User: The target is a (S)-ureidoglycine aminohydrolase cupin domain-containing protein from Microbacteriaceae.

Target sequence: MSELLPAGTNAAVRATETGIELEAVPTADVVAGDPRQGIAELGTIGDCEAGIWELREGTTTDTEVDELFVVLSGGATIELLDGPGVEAGTVFEVAAGDVMRLVAGTRTKWTVPDHIRKVYLSEQ

Starting nanobody, numbered sequentially along the chain: EVQLVESGGGLVQAGESLRLSCAASGSISGFRRMGWYRQPPGKQREGVAAITRRSVKFYAESVKGRFAISKANAKNTVYLQMNSLRPEDTAVYYCKVKQRGTDYWGQGTQVTVSS

Backbone model:
């Protein structure tokens, strides 16, 4: 359980090339396919944690936490299903270079045609 | 405020199994990460296993393949299945959650593995 960029260090990693071990998404969160996911931990800044997350082809659901993320590669269609201030059925299509905010309590559906890799900063 | 209660520790012989439980007494909806740490006699506390809210799992190399972390959200409980126990696994095992920058720890449960 090591952080690639621990607090108090001046360091860099190439996030697009960082190796990430993948495991199956829990079946309760799978809508379609056999999606796999993994995380490489970066570190913390204040009350937030940062990491690199990858999700492979498939459709999954999640209940989000407060987060900002930038897409490094691939992409996804993200549908808002429910949550505070959410207009159900709102859809975002994200690809490399896009930055998106997720609001805590939002229910989402992610459809990933190939993969998505993102760097995220989320409140702990 | 979150209170954590570990259970399931004890004295076992090498090669046997134990399952630890960590029950949270308050709401843990939205916990981003829960984990197990251990403190061997005379040594610093070290990470053993962790599970994220999306159920991505991490293990210390020394326990990979022998220990399995899991959680039951409906019960606000995290588990650590410890198989093929060795004397070097002897330690006080602690459950930890981090919420909004604050670490919450249980009081610990003793695991002793005799040869």
């Amino acid at each position: 359980m090591s952080e690639l960029l621990p607090a108090g260090t001046n360091a860099a990693v190439r996030a697009t090339e960082t190796g990430i071990e993948l495991e199956a998404v829990p079946t309760a969160d799978v809508v379609a396919g056999d999606p796999r996911q993994g995380i490489a931990e970066l570190g913390t800044i204040g009350d937030c944690e940062a990491g690199i997350w990858e999700l492979r082809e498939g459709t999954t659901t999640d209940t989000e936490v407060d987060e900002l993320f930038v897409v490094l590669s691939g992409g996804a269609t993200i549908e808002l299903l429910d949550g505070p201030g959410v207009e159900a059925g709102t859809v975002f299509e994200v690809a490399a270079g896009d930055v998106m905010r997720l609001v805590a309590g939002t229910r989402t559906k992610w459809t990933v045609p190939d993969h998505i890799r993102k760097v995220y900063l989320s409140e702990q | 405020e979150v209170q954590l209660v570990e259970s399931g520790g004890g004295l076992v012989q090498a090669g046997e199994s134990l399952r630890l439980s960590c029950a949270a007494s308050g709401s843990i909806s939205g916990f981003r990460r829960m984990g197990w740490y251990r403190q061997p006699p005379g040594k610093q506390r070290e990470g053993v296993a962790a599970i994220t809210r999306r159920s991505v799992k991490f293990y210390a190399e020394s326990v990979k393949g022998r220990f399995a972390i899991s959680k039951a959200n409906a019960k606000n409980t995290v588990y650590l299945q410890m198989n093929s126990l060795r004397p070097e696994d002897t330690a006080v095992y602690y459950c930890k959650v981090k919420q909004r920058g604050t670490d919450y720890w249980g009081q610990g449960t003793q695991v002793t593995v005799s040869s």

All structures and binding effects here are computed, and none is tested experimentally.

I'm thinking about R to K at position 32 and R to D at position 54 of the binder. Worth it?

Reply: Probably not; binding is predicted to fall sharply. In the starting binder, R32 in CDR1 rests against target Q124. R54 in CDR2 forms a salt bridge with target D62, lies against W53 and makes a backbone hydrogen bond to Q37. The variant has no reliable bound model. Aspartate could repel target D62, though either mutation may contribute.

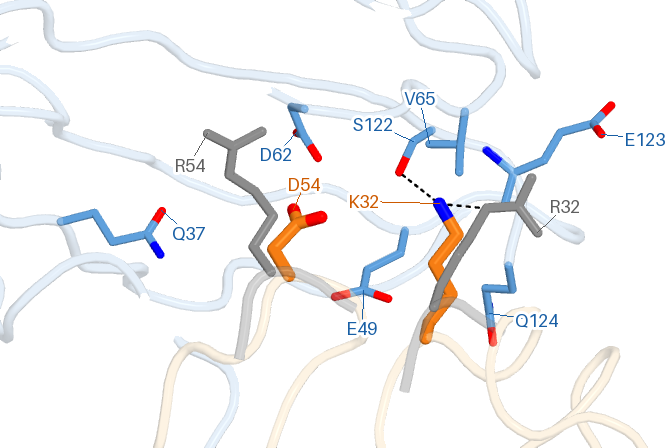
R to K at position 32 and R to D at position 54, with old side chains gray, new ones orange and target residues, including Q37, D62 and Q124, blue. Here and below, any dashes link polar atoms that lie close in one sampled model; only those that persist from model to model count as bonds in the text.

User: Claim: F to M at position 58 makes a better predicted binder than the start. Agree or disagree?

Reply: Disagree; it is predicted to bind far worse. The binder's F58, in CDR2, sits against target M1, and with methionine the complex cannot be modeled confidently. A flexible chain may be a poor substitute for the flat, rigid ring.

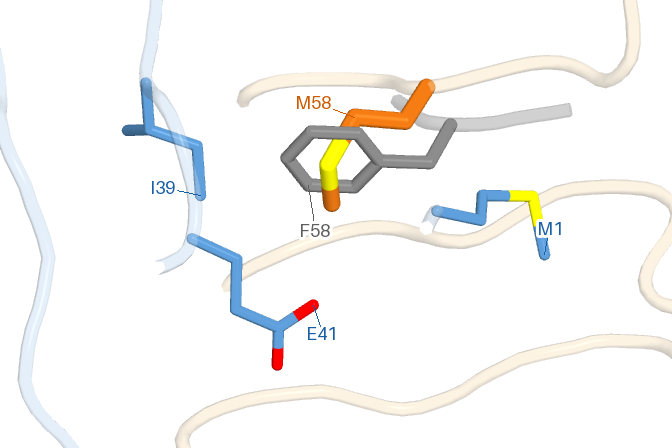
F to M at position 58, with target M1, I39 and E41.

User: Does the variant with F to Y at position 31 and K to R at position 57 hold the target more tightly?

Reply: Seemingly not; its predicted grip loosens. Binder position 31 makes no consistent contact either way. Arginine at 57 keeps lysine's salt bridge and backbone hydrogen bond to target E23 and adds packing there. Binder V56 picks up target G38, while binder F58 loses target M1. That loss may matter, but neither mutation can be singled out.

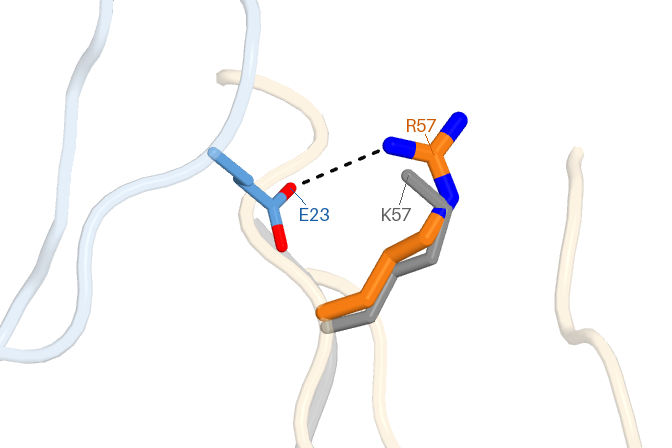
K to R at position 57, with target E23.

User: What about R to W at position 32 with R to N at position 53? Worth it?

Reply: Probably not; weaker binding is expected. Tryptophan preserves the contact with target Q124. Binder R53, in CDR2, forms salt bridges with target D62 and E64, hydrogen-bonds to the T63 backbone and leans on V65, whereas asparagine only grazes V65. Losing that charge pairing plausibly outweighs gains elsewhere, such as binder R54 reaching target E64.

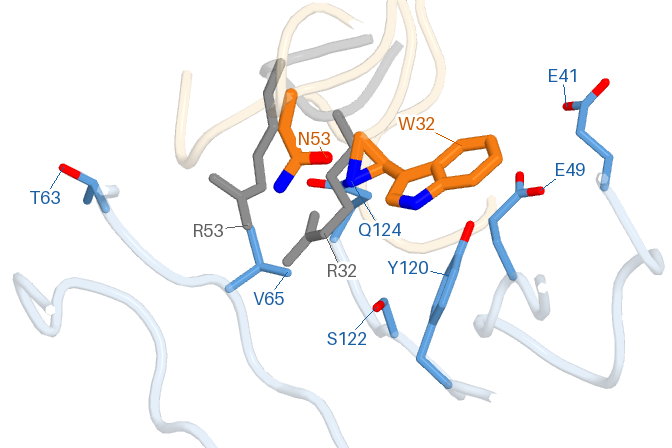
R to W at position 32 and R to N at position 53, with target T63, V65 and Q124.

User: Claim: T to S at position 52 with F to Y at position 58 improves predicted binding. Agree?

Reply: Disagree; modeled binding is much worse. Binder T52, in CDR2, only brushes target I39, and binder F58 meets target M1. Serine removes a methyl group and tyrosine adds a hydroxyl, but without a trustworthy bound structure, the contacts cannot explain why such small changes cost so much.

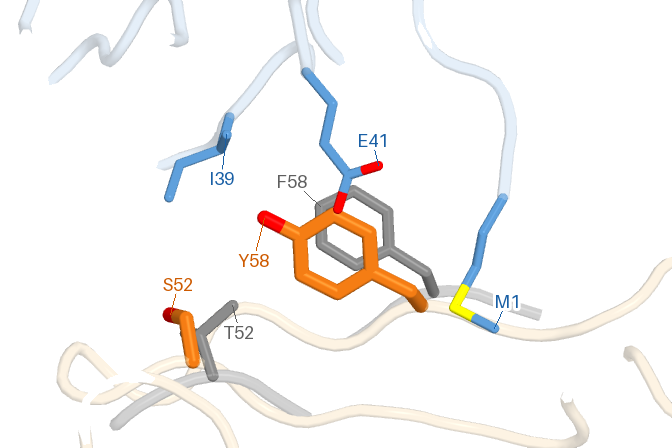
T to S at position 52 and F to Y at position 58, with target M1, I39 and E41.

User: Does R to N at position 100 tighten the hold?

Reply: Seemingly not; the predicted grip stays similar. Either residue at this CDR3 position just skims target D47 and Q124, so arginine's charge appears dispensable. Binder R54 gains a salt bridge to target E64 and binder V56 meets target G38, without evident benefit. The start remains the best design so far.

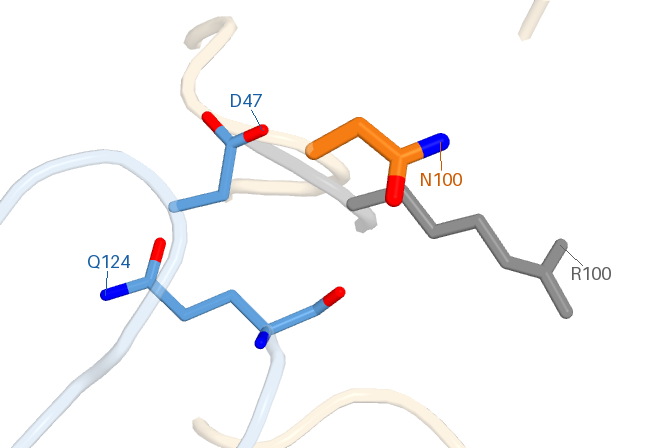
R to N at position 100, with target D47 and Q124.

User: I'm considering T to H at position 52 and K to H at position 98. Worth it?

Reply: Probably, yes. A gain in binding is predicted. Where threonine hardly reaches target I39, binder H52 packs against it and hydrogen-bonds to target E49. In CDR3, position 98 gives up a faint contact with target Q124, while elsewhere binder V56 gains target G38. The longer reach and polar ring of H52 offer the likelier explanation, though the mutations are not separated. Both carry forward.

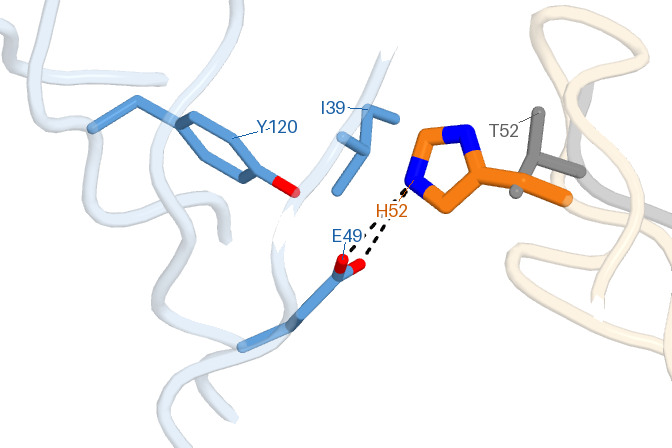
T to H at position 52, with target I39, E49 and Y120.

User: Claim: R to G at position 100 is predicted to beat the best design so far. Agree or disagree?

Reply: Disagree; computed binding is about equal, so arginine stays. It has only glancing contacts with target D47 and Q124, and glycine retains the one with Q124. Removing the whole side chain seems to cost little.

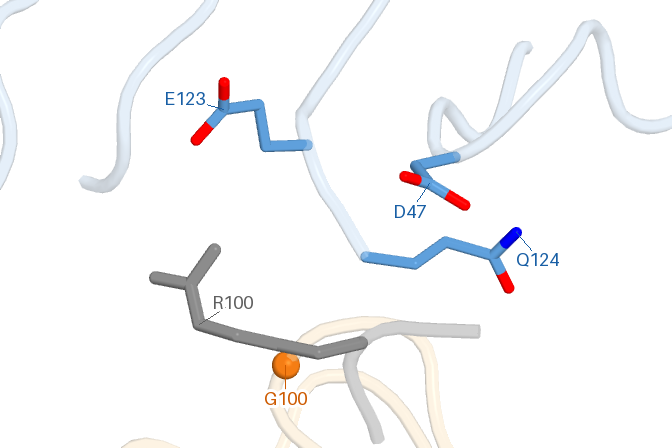
R to G at position 100, with target D47, E123 and Q124.

User: Does the variant with R to H at position 33 and H to F at position 52 hold on more tightly?

Reply: Seemingly not; its predicted grip loosens greatly, and no dependable complex emerges. Beforehand, binder R33 in CDR1 forms a salt bridge with target E41, and binder H52 hydrogen-bonds to target E49. Histidine is shorter than arginine and mostly neutral, and phenylalanine lacks a hydrogen-bonding group, so both acids may lose their partners.

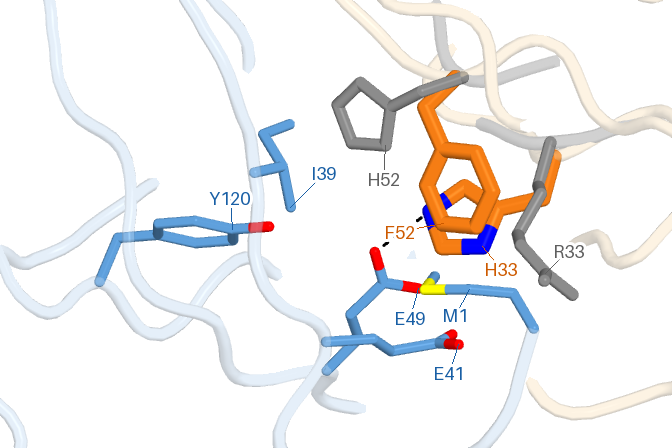
R to H at position 33 and H to F at position 52, with target I39, E41 and E49.

User: Is Y to F at position 59 worth making?

Reply: Not for binding; no change is expected. Both rings at this CDR2 position make only marginal contact with target M1, suggesting that the hydroxyl does little at the interface. Tyrosine stays.

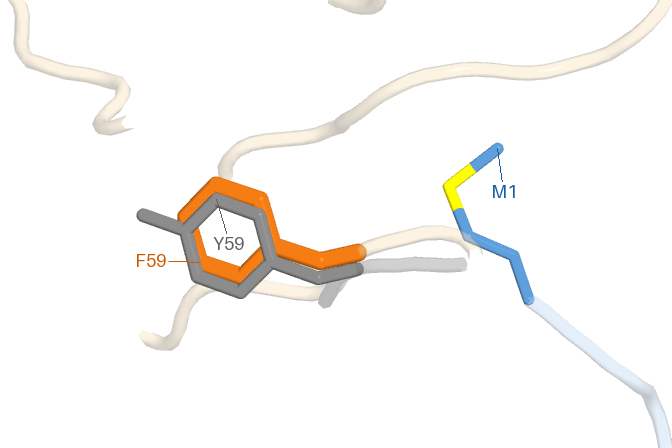
Y to F at position 59, with target M1.

User: Claim: R to N at position 53 with F to Y at position 58 gives a better predicted binder. Agree?

Reply: Disagree; it is predicted to bind far worse. In the best design so far, R53 engages target D62, T63 and V65, and binder F58 nestles against target M1, I39 and E41. The variant's placement is uncertain. Losing a salt bridge and making a packed ring more polar could both hurt.

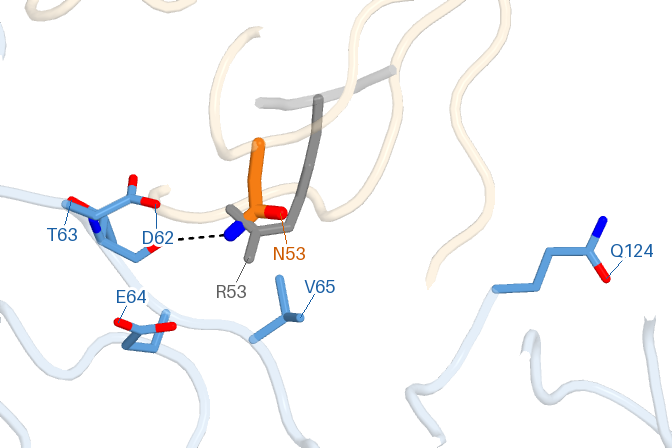
R to N at position 53, with target D62, T63, E64 and V65.

User: Does A to P at position 50 with F to L at position 58 strengthen the grip?

Reply: Seemingly not; the modeled grip weakens. Binder A50, in CDR2, touches target M1, but proline has no steady contact. Leucine at 58 keeps target E41 and loses M1 and I39. Binder R33 gains a salt bridge to target E49 and binder H52 a hydrogen bond to target Y120, apparently too little to replace the nonpolar packing.

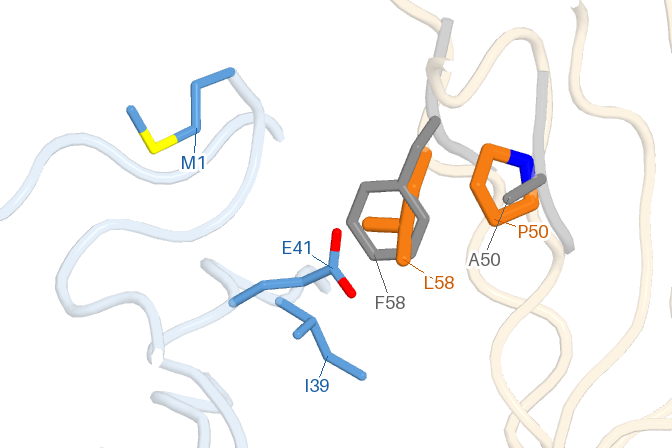
A to P at position 50 and F to L at position 58, with target M1, I39 and E41.

User: I'm thinking about R to H at position 54 with F to Y at position 58. Worth it?

Reply: Probably not; a large drop in binding is predicted, with no convincing bound arrangement. Binder R54 lies against target W53 and pairs with D62 and E64, salt bridges that histidine is unlikely to maintain. Tyrosine may also disturb the packing at binder position 58, so the cause is unresolved.

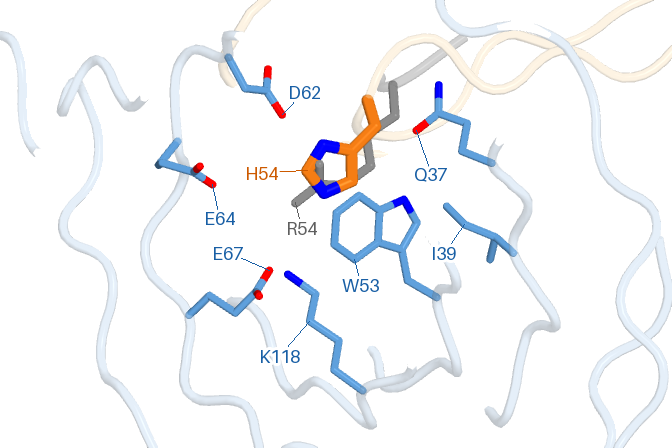
R to H at position 54, with target Q37, W53, D62, E64 and K118.

User: Claim: R to G at position 53 with R to Y at position 100 improves modeled binding. Agree or disagree?

Reply: Disagree; predicted binding is far worse, and the new contacts cannot be assigned reliably. Glycine removes the side chain that reaches target D62, T63 and V65. That seems the likelier cause, since binder R100 only skims the target and tolerates other replacements, although a bulky tyrosine could behave differently.

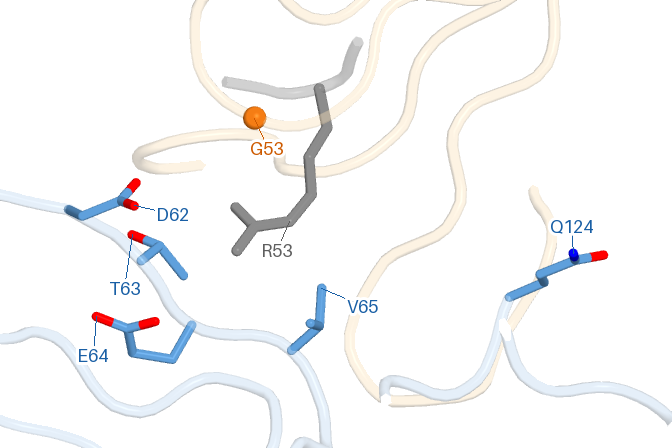
R to G at position 53, with target D62, T63, E64 and V65.

User: Does the variant with R to K at position 54 and S to G at position 55 hold on more tightly?

Reply: Seemingly yes; tighter binding is predicted. Lysine loses the salt bridge to target E64 but keeps the one to D62, the W53 packing and the backbone hydrogen bond to Q37. Like arginine, it sits near the target's positive K118. Binder S55 rests on target P26, whereas glycine lightly touches E23, P26 and Q37. These contacts don't explain the gain; perhaps glycine lets CDR2 settle more comfortably. Both mutations carry forward.

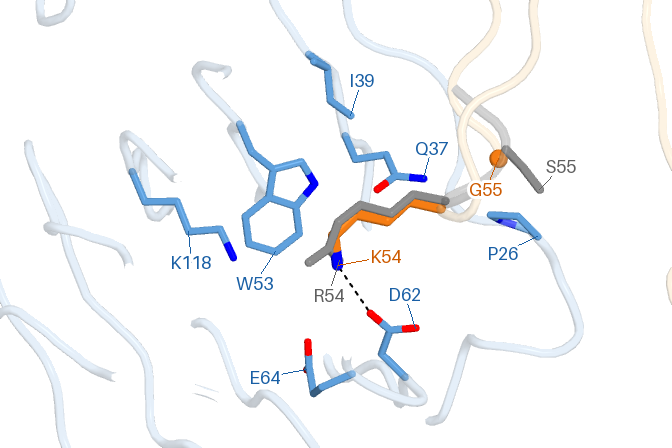
R to K at position 54 and S to G at position 55, with target P26, Q37, W53, D62 and K118.

User: How about R to N at position 32? Worth it?

Reply: Probably, yes. Binding is predicted to improve. Asparagine trades arginine's salt bridge with target E49 for a hydrogen bond, adds another to the backbone of target E123 and stays against Q124. Binder H98 and the backbone of binder R100 also gain hydrogen bonds to target D47. A shorter polar side chain may fit this edge better and let CDR3 approach. The mutation is kept.

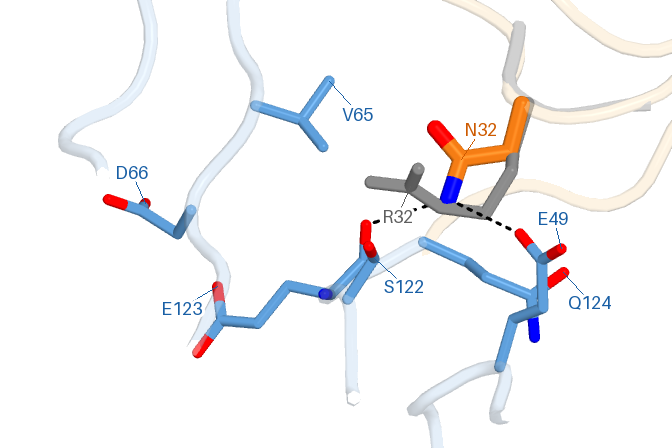
R to N at position 32, with target E49, E123 and Q124.

User: Claim: F to K at position 58 is predicted to beat the best design so far. Agree?

Reply: Disagree; computed binding is worse. Lysine still meets target M1 and hydrogen-bonds to the I39 backbone, but the ring's packing against I39 and E41 is gone, and no salt bridge to E41 appears. Binder H98 and R100 also lose their bonds to target D47. Shape seems to matter more than charge here.

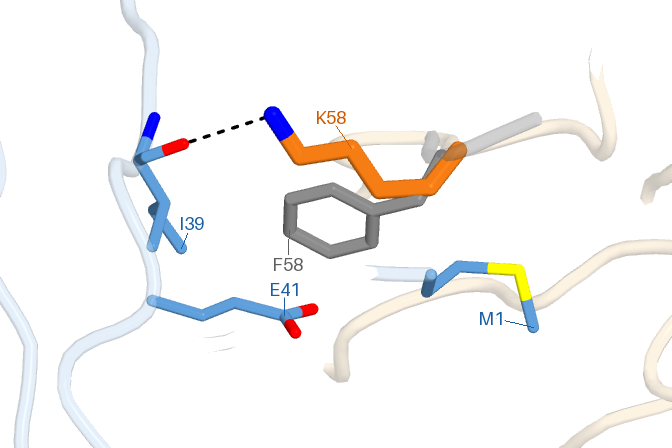
F to K at position 58, with target M1, I39 and E41.

User: Does H to I at position 52 with G to N at position 55 give a tighter hold?

Reply: Seemingly not; the predicted hold is much looser. Isoleucine keeps the contact with target I39 but cannot hydrogen-bond to E49. Asparagine presses against target P26, which glycine only grazes. Binder R53 shifts from target D62 and T63 to E67 and Y120, and binder N32 loses its bond to target E123. Together, the mutations appear to unsettle the surrounding polar network.

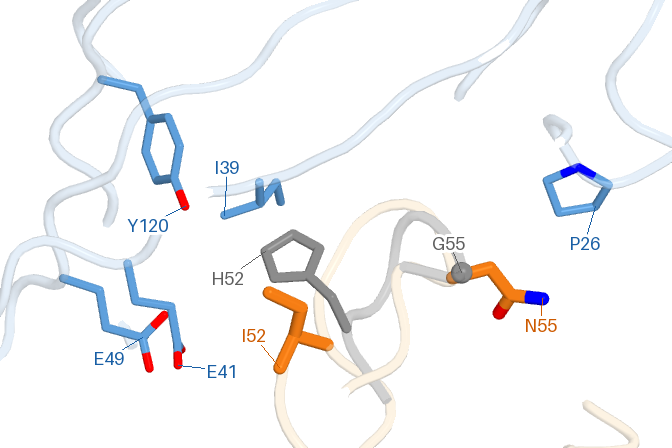
H to I at position 52 and G to N at position 55, with target P26, I39, E49 and Y120.

User: I'm considering F to Y at position 58 with R to T at position 100. Worth it?

Reply: Probably not; binding is predicted to fall steeply. Tyrosine retains target M1 and E41 but loses I39, while threonine lacks binder R100's backbone hydrogen bond to target D47. Every variant with tyrosine at 58 fares far worse in the predictions, which casts suspicion on the hydroxyl, though it always comes with a second mutation.

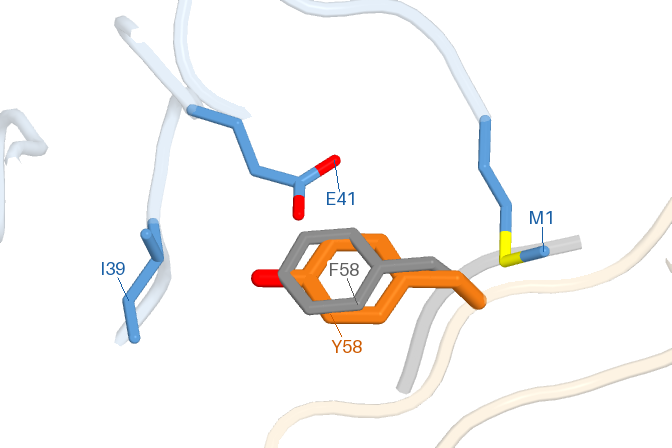
F to Y at position 58, with target M1, I39 and E41.

User: Which design comes out best overall?

Reply: The one combining R to N at position 32, T to H at position 52, R to K at position 54, S to G at position 55 and K to H at position 98. It is predicted to bind far better than the start, with a confidently modeled interface.

Final sequence: EVQLVESGGGLVQAGESLRLSCAASGSISGFNRMGWYRQPPGKQREGVAAIHRKGVKFYAESVKGRFAISKANAKNTVYLQMNSLRPEDTAVYYCKVHQRGTDYWGQGTQVTVSS

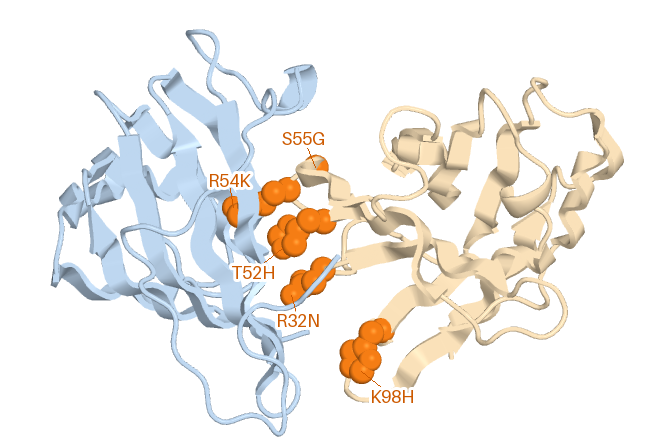
The whole final complex, with the target pale blue, the binder pale orange and side chains that differ from the start as orange spheres.

User: What does this target want from a binder?

Reply: The predictions favor an interface led by CDR2, with positive side chains facing the target's acids: binder R53 with target D62 and E64, binder K54 with target D62, binder K57 with target E23 and, from CDR1, binder R33 with target E41. Nonpolar packing complements these, with binder V56 against target Q37, G38 and I39, and binder F58 against target M1, I39 and E41.

Near target E49, they favor compact hydrogen-bonding side chains: asparagine at binder position 32, the only gain shown by a lone mutation, and probably histidine at 52. Lysine at 54 and glycine at 55 are supported as a pair. CDR3 reaches target D47 through binder H98 and the backbones of R100 and G101. Binder position 59 accepts phenylalanine, and 100 accepts asparagine or glycine, at least before those bonds form.

The predictions argue against removing the positive charge at binder positions 33, 53 or 54, or making 52 purely nonpolar, although that evidence comes from paired mutations. Most consistently, they favor keeping phenylalanine at 58, since every variant with methionine, leucine, lysine or tyrosine there is predicted to bind worse.